# Shaping a minibinder for a Rachicladosporium esterase domain

The target is an SGNH hydrolase-type esterase domain-containing protein from Rachicladosporium. Its binding site combines helices and loops, with aromatic, aliphatic and charged side chains. The binder has 65 residues and meets it through two helices and a terminal loop.

Target sequence: MRSFLVFLSLALSVLSAPSPSPPFFRATSLNGKALAILPLGDSITLGWKDPSGNGYRKPLYDLLTTAHTHTTFLGSYVSGNFSQPHHEGHGGATSTVIAQAATEMHDSVDPNLVLLHAGVNDAALAAYAHEPEPIAGIGEVEKLIDLVTEFWPRAAVLVARIIPVDPAEFAEGLETQRNVDAINERISYVVAQRAYFGRRIALVDMSHGPITAADLVDFAHPSPEGYAKMADLWFTGIQDVVARGWVPEP

Starting binder: MELTEEEKEREEQKRIRQEIREYVKSRFFKLRYDEDGNPLTKEERREALRELGVELSSLFGGYFI

The two are predicted to dock like this:
């Protein structure tokens, strides 16, 4: 128990510090890399409130194309106006709903990389319901993370500490942001702990900038520029897990 | 004068959020008590919240947030 906590702390420090891969490794490891990516999440993964419907997915695809990868996006839904429009973003979905969707579709796709951004609807639900701490969403996000690693055990999994909400935009805003913060702390812990025990899972921290409330067009959804910032953070995370050798051939 | 497209969207979002509040409020009893009026256990309340989350996702989609 004590050695586990010590290793967890050290593992979190190593994983949470985006140690820059040497530039030549990032360029080399992405050139020609085949990526079969599952964008998994809620309305933010769907690209809600982006007029094009592209969200972060097209800007990320553009970065990956510029890096000379062979990238396909997977998923049950089609949104946006670009050549890889598939995704598994479920509008308004809590972690429970996302887990139900993954359970139904996981046999239909074979990703080598999963991008998980989920928890804001769990945070908002708890705020609307005035749920006392600890909120159920903390446990539900953890269950979702574990389910993803179970369903796609050969994939590298990138899990975001999710973007902030705008607490000034709605009456429940401050409580929702506190719930987002609590979920993000659990995400950091779970990712570090599972990575320490050998899962190919890594954190992408979207909660400490450059995305702020100023990048939102409503209480929760990014502008196109905010979505592009999410894409930059995903891209850095992808470079890291590819450089680690965690992303197998499709 | 005339509301911009951004102002119209913001007003619609406020109306939808109020609708979500009323829906959640209508569930407050079911979040605390079973059909016989007995207080829910902690796990039963968490299950009721999970079910409410499914309902809100289905009814409101991306507007739920």
């Amino acid at each position: 128990m004590r050695s586990f906590l010590v290793f967890l702390s050290l593992a979190l420090s190593v994983l949470s510090a985006p140690s820059p891969s040497p530039p030549f490794f990032r360029a080399t490891s992405l050139n020609g890399k085949a990526l079969a990516i599952l964008p998994l999440g809620d309305s933010i993964t769907l690209g809600w409130k982006d007029p094009s419907g592209n969200g972060y997915r097209k800007p990320l695809y553009d970065l990956l194309t510029t890096a000379h990868t062979h990238t396909t996006f997977l998923g049950s839904y089609v949104s946006g106006n670009f050549s890889q429009p598939h995704h598994e973003g479920h509008g308004g979905a809590t972690s429970t709903v996302i887990a139900q969707a993954a359970t139904e579709m996981h046999d239909s796709v074979d990703p080598n990389l999963v991008l998980l951004h989920a928890g804001v609807n769990d945070a908002a639900l708890a705020a609307y319901a005035h749920e006392p701490e600890p909120i159920a969403g903390i446990g539900e996000v953890e269950k979702l993370i574990d389910l993803v690693t179970e369903f796609w055990p050969r994939a590298a999994v990138l899990v975001a500490r999710i973007i902030p909400v705008d607490p000034a935009e709605f009456a429940e805003g401050l409580e929702t942001q506190r719930n987002v913060d609590a979920i993000n702390e659990r995400i950091s812990y779970v990712v570090a702990q599972r990575a320490y025990f050998g899962r190919r899972i890594a954190l992408v921290d979207m909660s400490h900038g450059p995305i702020t409330a100023a990048d939102l067009v409503d209480f929760a959804h990014p502008s196109p520029e905010g979505y592009a910032k999410m894409a930059d953070l995903w891209f850095t995370g992808i470079q890291d897990v590819v450089a680690r050798g965690w992303v197998p051939e499709p | 004068m005339e509301l911009t497209e951004e102002e119209k969207e913001r007003e619609e979002q406020k109306r939808i959020r109020q609708e979500i509040r009323e829906y959640v409020k209508s569930r407050f009893f079911k979040l605390r008590y079973d059909e016989d009026g007995n207080p829910l256990t902690k796990e039963e309340r968490r299950e009721a919240l999970r079910e409410l989350g499914v309902e809100l996702s289905s009814l409101f989609g991306g507007y739920f947030i």

All structures and binding outcomes here come from computer prediction rather than measurement. Each candidate makes one substitution in the incumbent, the best design so far, and is compared with it.

## The hydrophobic contact of helix 1

We begin with V to D at position 24 of the binder, where the valine rests against target Y128 and A129. Introducing aspartate sharply lowers the predicted affinity, and the starting design stays. The candidate cannot be placed reliably on the target, so its contacts are unknown. A charge on this nonpolar patch would probably give up water without gaining a partner.

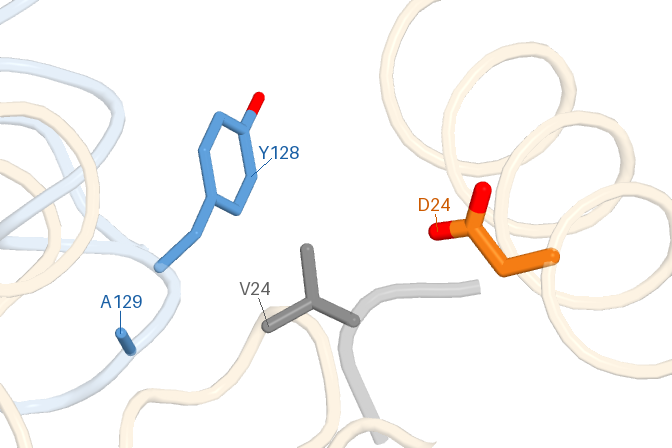
V to D at position 24, overlaid on the earlier pose, with the old side chain gray, the new one orange and target Y128 and A129 blue. Only one of the repeated predictions is pictured each time, with dashes for its possible hydrogen bonds; only those that persist from model to model count as bonds in the text.

## The end of helix 2

The next candidate has S to L at position 57. The serine only grazes target G91, G92, A93 and V97. Leucine appears to impair modelled binding severely and is dropped. Again no trustworthy pose emerges, but its branched shape may fit poorly against this backbone-rich surface.

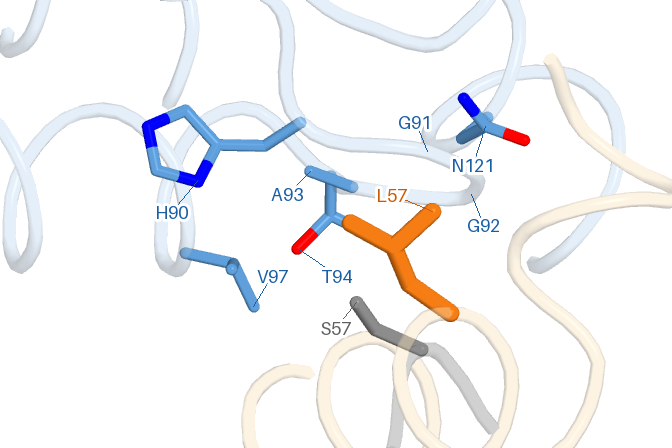
S to L at position 57, overlaid on the earlier pose, near target H90 to T94, V97 and N121.

## The charged start of helix 1

Consider Q to D at position 13, where the glutamine lies just within reach of target K49 and D218. Modeling suggests that the binder gains affinity, and this candidate becomes the incumbent. D13 forms a salt bridge with K49, which likely outweighs repulsion from the nearby D218.

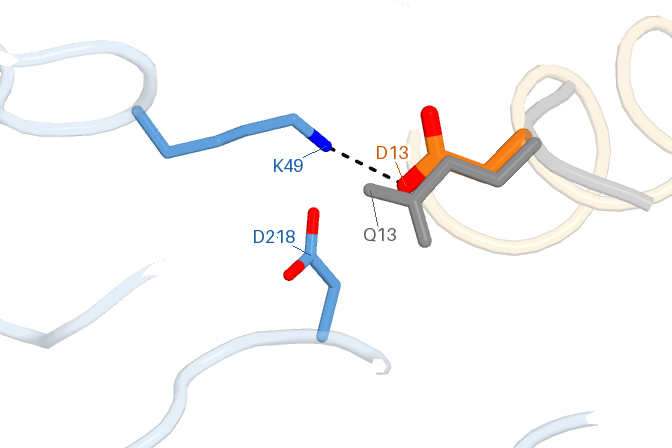
Q to D at position 13, with target K49 and D218.

One helical turn away comes E to L at position 9. This glutamate also pairs with target K49. For predicted binding, the substitution is about neutral, and the incumbent stays. L9 finds no lasting partner, and binder R50, F64 and I65 shed some contacts. The E9 bridge seems dispensable, perhaps because D13 also engages the lysine.

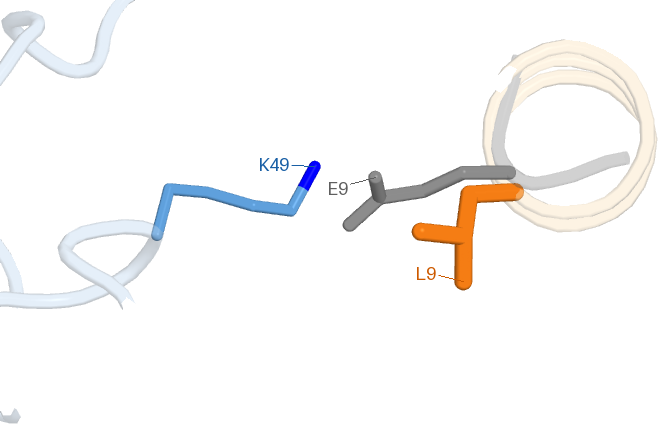
E to L at position 9, with target K49.

## The middle of helix 2

Now take R to A at position 50. The arginine lies against target T96 and forms a salt bridge with E140, but sits near the positive K143. Introducing alanine raises the predicted affinity, giving a new incumbent that carries D13 and A50.

A50 still touches E140. Binder F28, R46 and L49 gain contacts with target H130, I135 and A136, respectively, while E9, S57 and F64 lose some. Removing bulk and a repelling charge may let the helix settle better, even at the cost of a salt bridge.

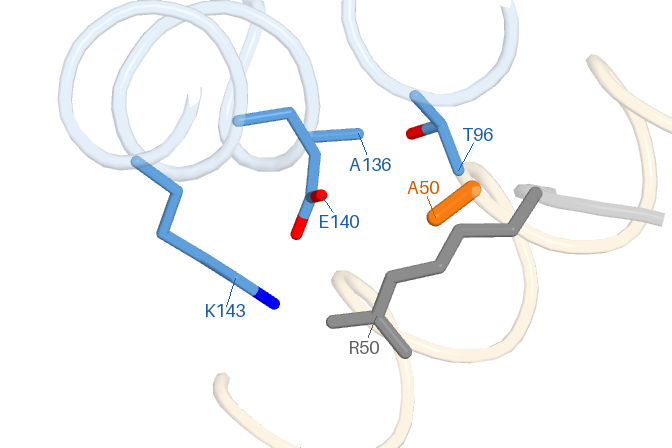
R to A at position 50, with target T96, A136, E140 and K143.

## The terminal loop and the end of helix 2

The binder's loop receives F to L at position 64. In this incumbent, the ring leans on target S43 and H221. The substitution appears to weaken modelled binding and is not kept. L64 meets N121 instead, and although binder A50 gains target T96, binder R46, L49 and V54 lose contacts. The smaller side chain may anchor this pose less well.

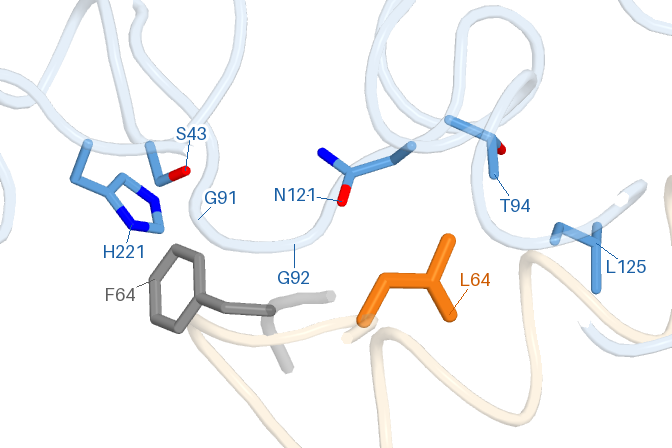
F to L at position 64, with target residues including S43, N121 and H221.

Next is S to G at position 57, where the serine now contacts target V97. Modeling suggests a loss of affinity, so serine stays. G57 only brushes G92, and binder V54 leaves target T96, though binder E9 and L49 gain contacts. Glycine offers no side chain for packing and may also loosen the helix.

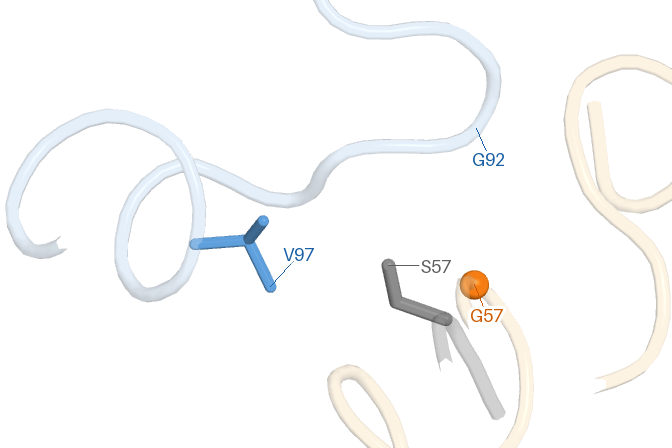
S to G at position 57, with target G92 and V97.

Another candidate makes S to Y at position 57, replacing the same serine beside target V97. For predicted binding, tyrosine is beneficial, and it joins D13 and A50 in the incumbent. It keeps V97 and extends across H90, G92 and A93. A flat ring probably suits this exposed backbone in a way that branched leucine does not, while covering more than serine or glycine can.

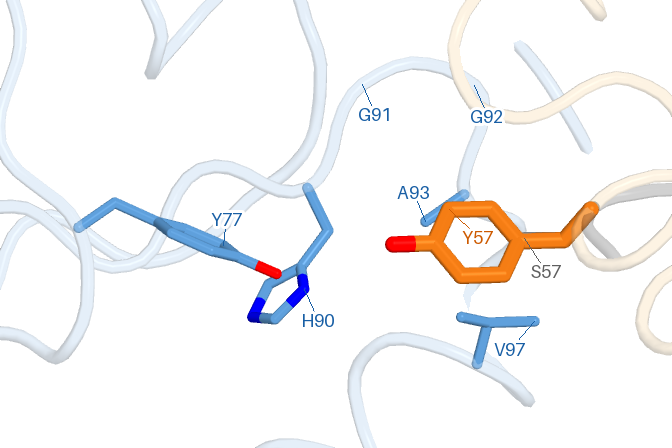
S to Y at position 57, with target Y77, H90 to A93 and V97.

With Y57 in place, F to L at position 64 is tried again. The phenylalanine now sits against target G92, N121 and L125. Introducing leucine leaves the predicted affinity about the same, and F64 is retained. L64 makes only glancing contact with W48, G91, G92 and N121. The same substitution can thus fare differently in a new background, possibly because Y57 now helps hold this end of the binder.

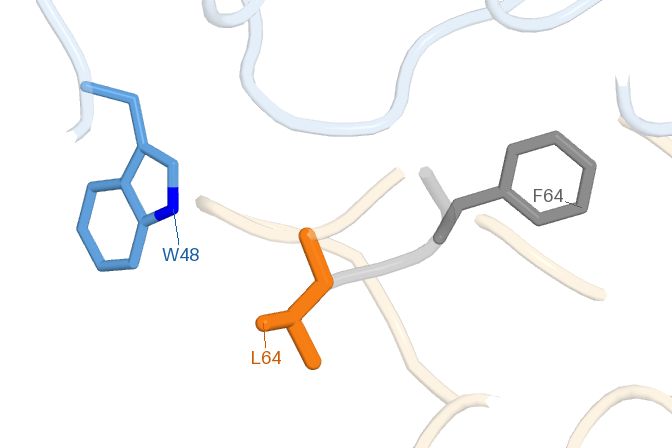
F to L at position 64, with the old binder overlaid on the new pose, near target W48.

## The start of helix 2

Here the substitution is K to R at position 42. The lysine forms a salt bridge with target E133 and lies along I135. Arginine appears to have little effect on modelled binding, so lysine stays. Both interactions persist, and binder L49 gains target L125. Either long, positive side chain seems able to do this job.

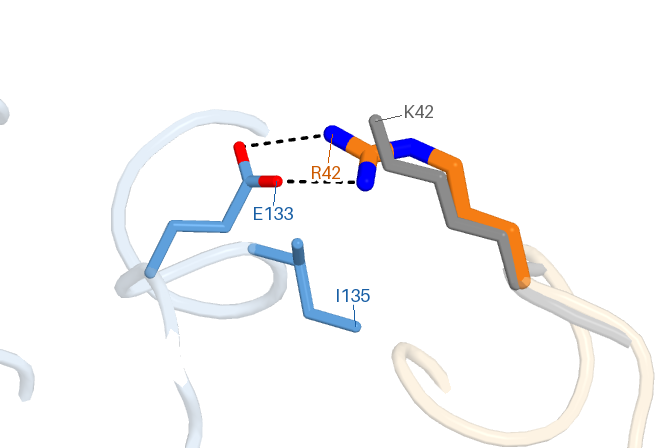
K to R at position 42, with target E133 and I135.

## Acidic residues on helix 1

Next comes E to D at position 9, shortening the acid that pairs with target K49. Modeling suggests that the binder retains its affinity, and the incumbent stands. D9 keeps the bridge, and binder R17 picks up target F170. Since leucine was also tolerated, this position probably contributes little.

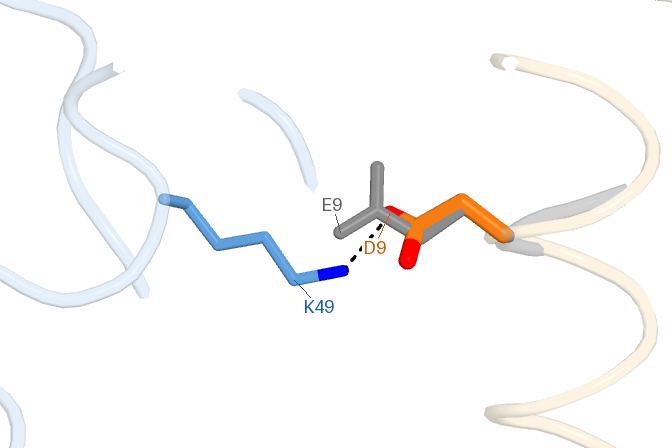
E to D at position 9, with target K49.

Further along is E to Q at position 19, a glutamate with no persistent partner on the target. For predicted binding, the substitution is neutral, and it is not carried forward. Q19 also stays clear of the target, which likely explains why its charge matters so little. Binder F64 loses touch with target G92 at no evident cost.

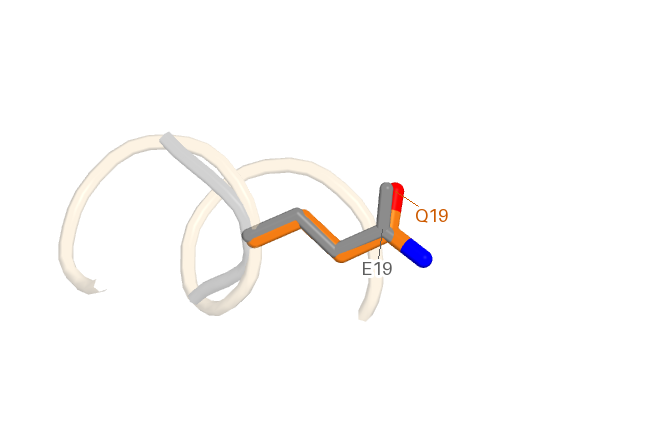
E to Q at position 19, with no target residue near enough to draw.

## Along the face of helix 2

Take Y to L at position 57, where the ring covers target H90, G92, A93 and V97. Introducing leucine greatly lowers the predicted affinity, so tyrosine stays. L57 keeps only G92. Binder I65 gains a backbone hydrogen bond to that glycine, but binder K42 and R46 lose target I135, and the K42 bridge to E133 breaks. Leucine has now fared badly against both serine and tyrosine, suggesting that shape matters more here than hydrophobicity alone.

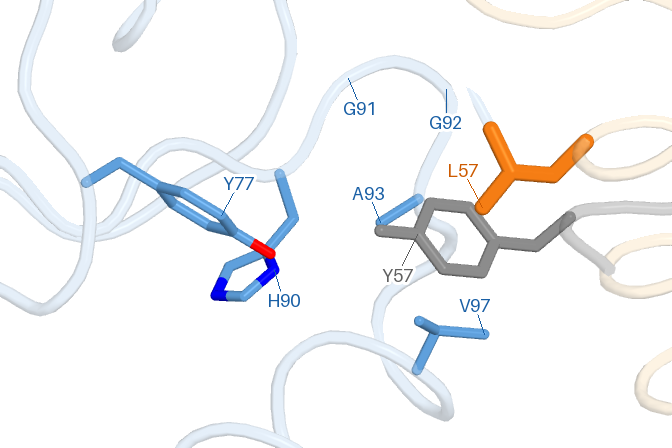
Y to L at position 57, with target Y77, H90 to A93 and V97.

Another candidate has A to Y at position 50, where the alanine touches target E140. Tyrosine appears to impair modelled binding severely, and alanine is retained. Y50 still meets E140, and binder Y57 gains contacts with target H90 and G91. However, binder K42 and R46 lose target I135, and R46 also loses A136. As may have happened with arginine, a large side chain probably props the helix away from the target.

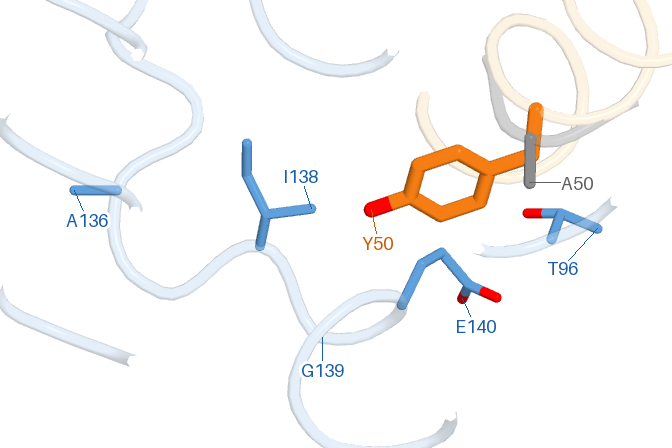
A to Y at position 50, with target T96, A136 and I138 to E140.

Now consider R to N at position 45. The arginine forms a salt bridge with target E131 and rests against I135. Modeling suggests a large loss of affinity, and the incumbent stays. N45 hardly reaches E131. Binder K42 and R46 also lose I135, and the K42 bridge to E133 goes, despite new contacts at A50 and Y57. Short, neutral asparagine likely cannot supply the charge and reach that secure this end of the helix.

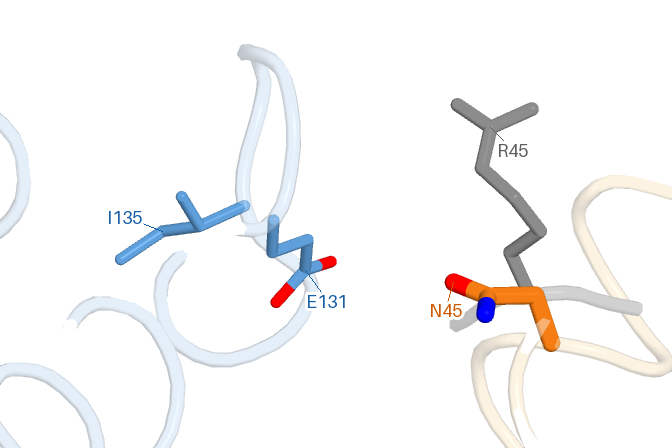
R to N at position 45, with target E131 and I135.

## The whole interface

The best design carries Q to D at position 13, R to A at position 50 and S to Y at position 57. It is predicted to bind far better than the starting design, and its interface is modelled with confidence.

Final binder: MELTEEEKEREEDKRIRQEIREYVKSRFFKLRYDEDGNPLTKEERREALAELGVELYSLFGGYFI

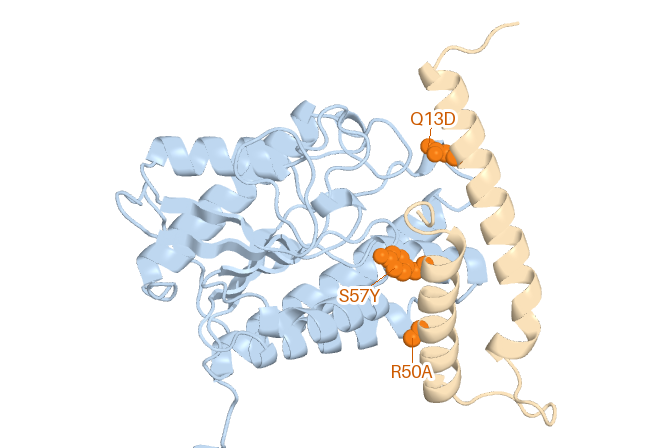
The final complex, with the target pale blue, the binder pale orange and the side chains that differ from the start as orange spheres.

On helix 1, the predictions favor an acid at position 13 for target K49 and nonpolar valine at 24 against target Y128 and A129. On helix 2, they favor long, positive side chains at 42 and 45, which pair with target E133 and E131 while lying along I135. Position 50 does best small, and 57 does best with a tyrosine ring across target H90, G92, A93 and V97.

Phenylalanine is the safer choice at 64, although its predicted advantage depends on the background. Positions 9 and 19 tolerate the substitutions tried. The predictions argue against aspartate at 24, asparagine at 45, bulk at 50, and leucine or glycine at 57.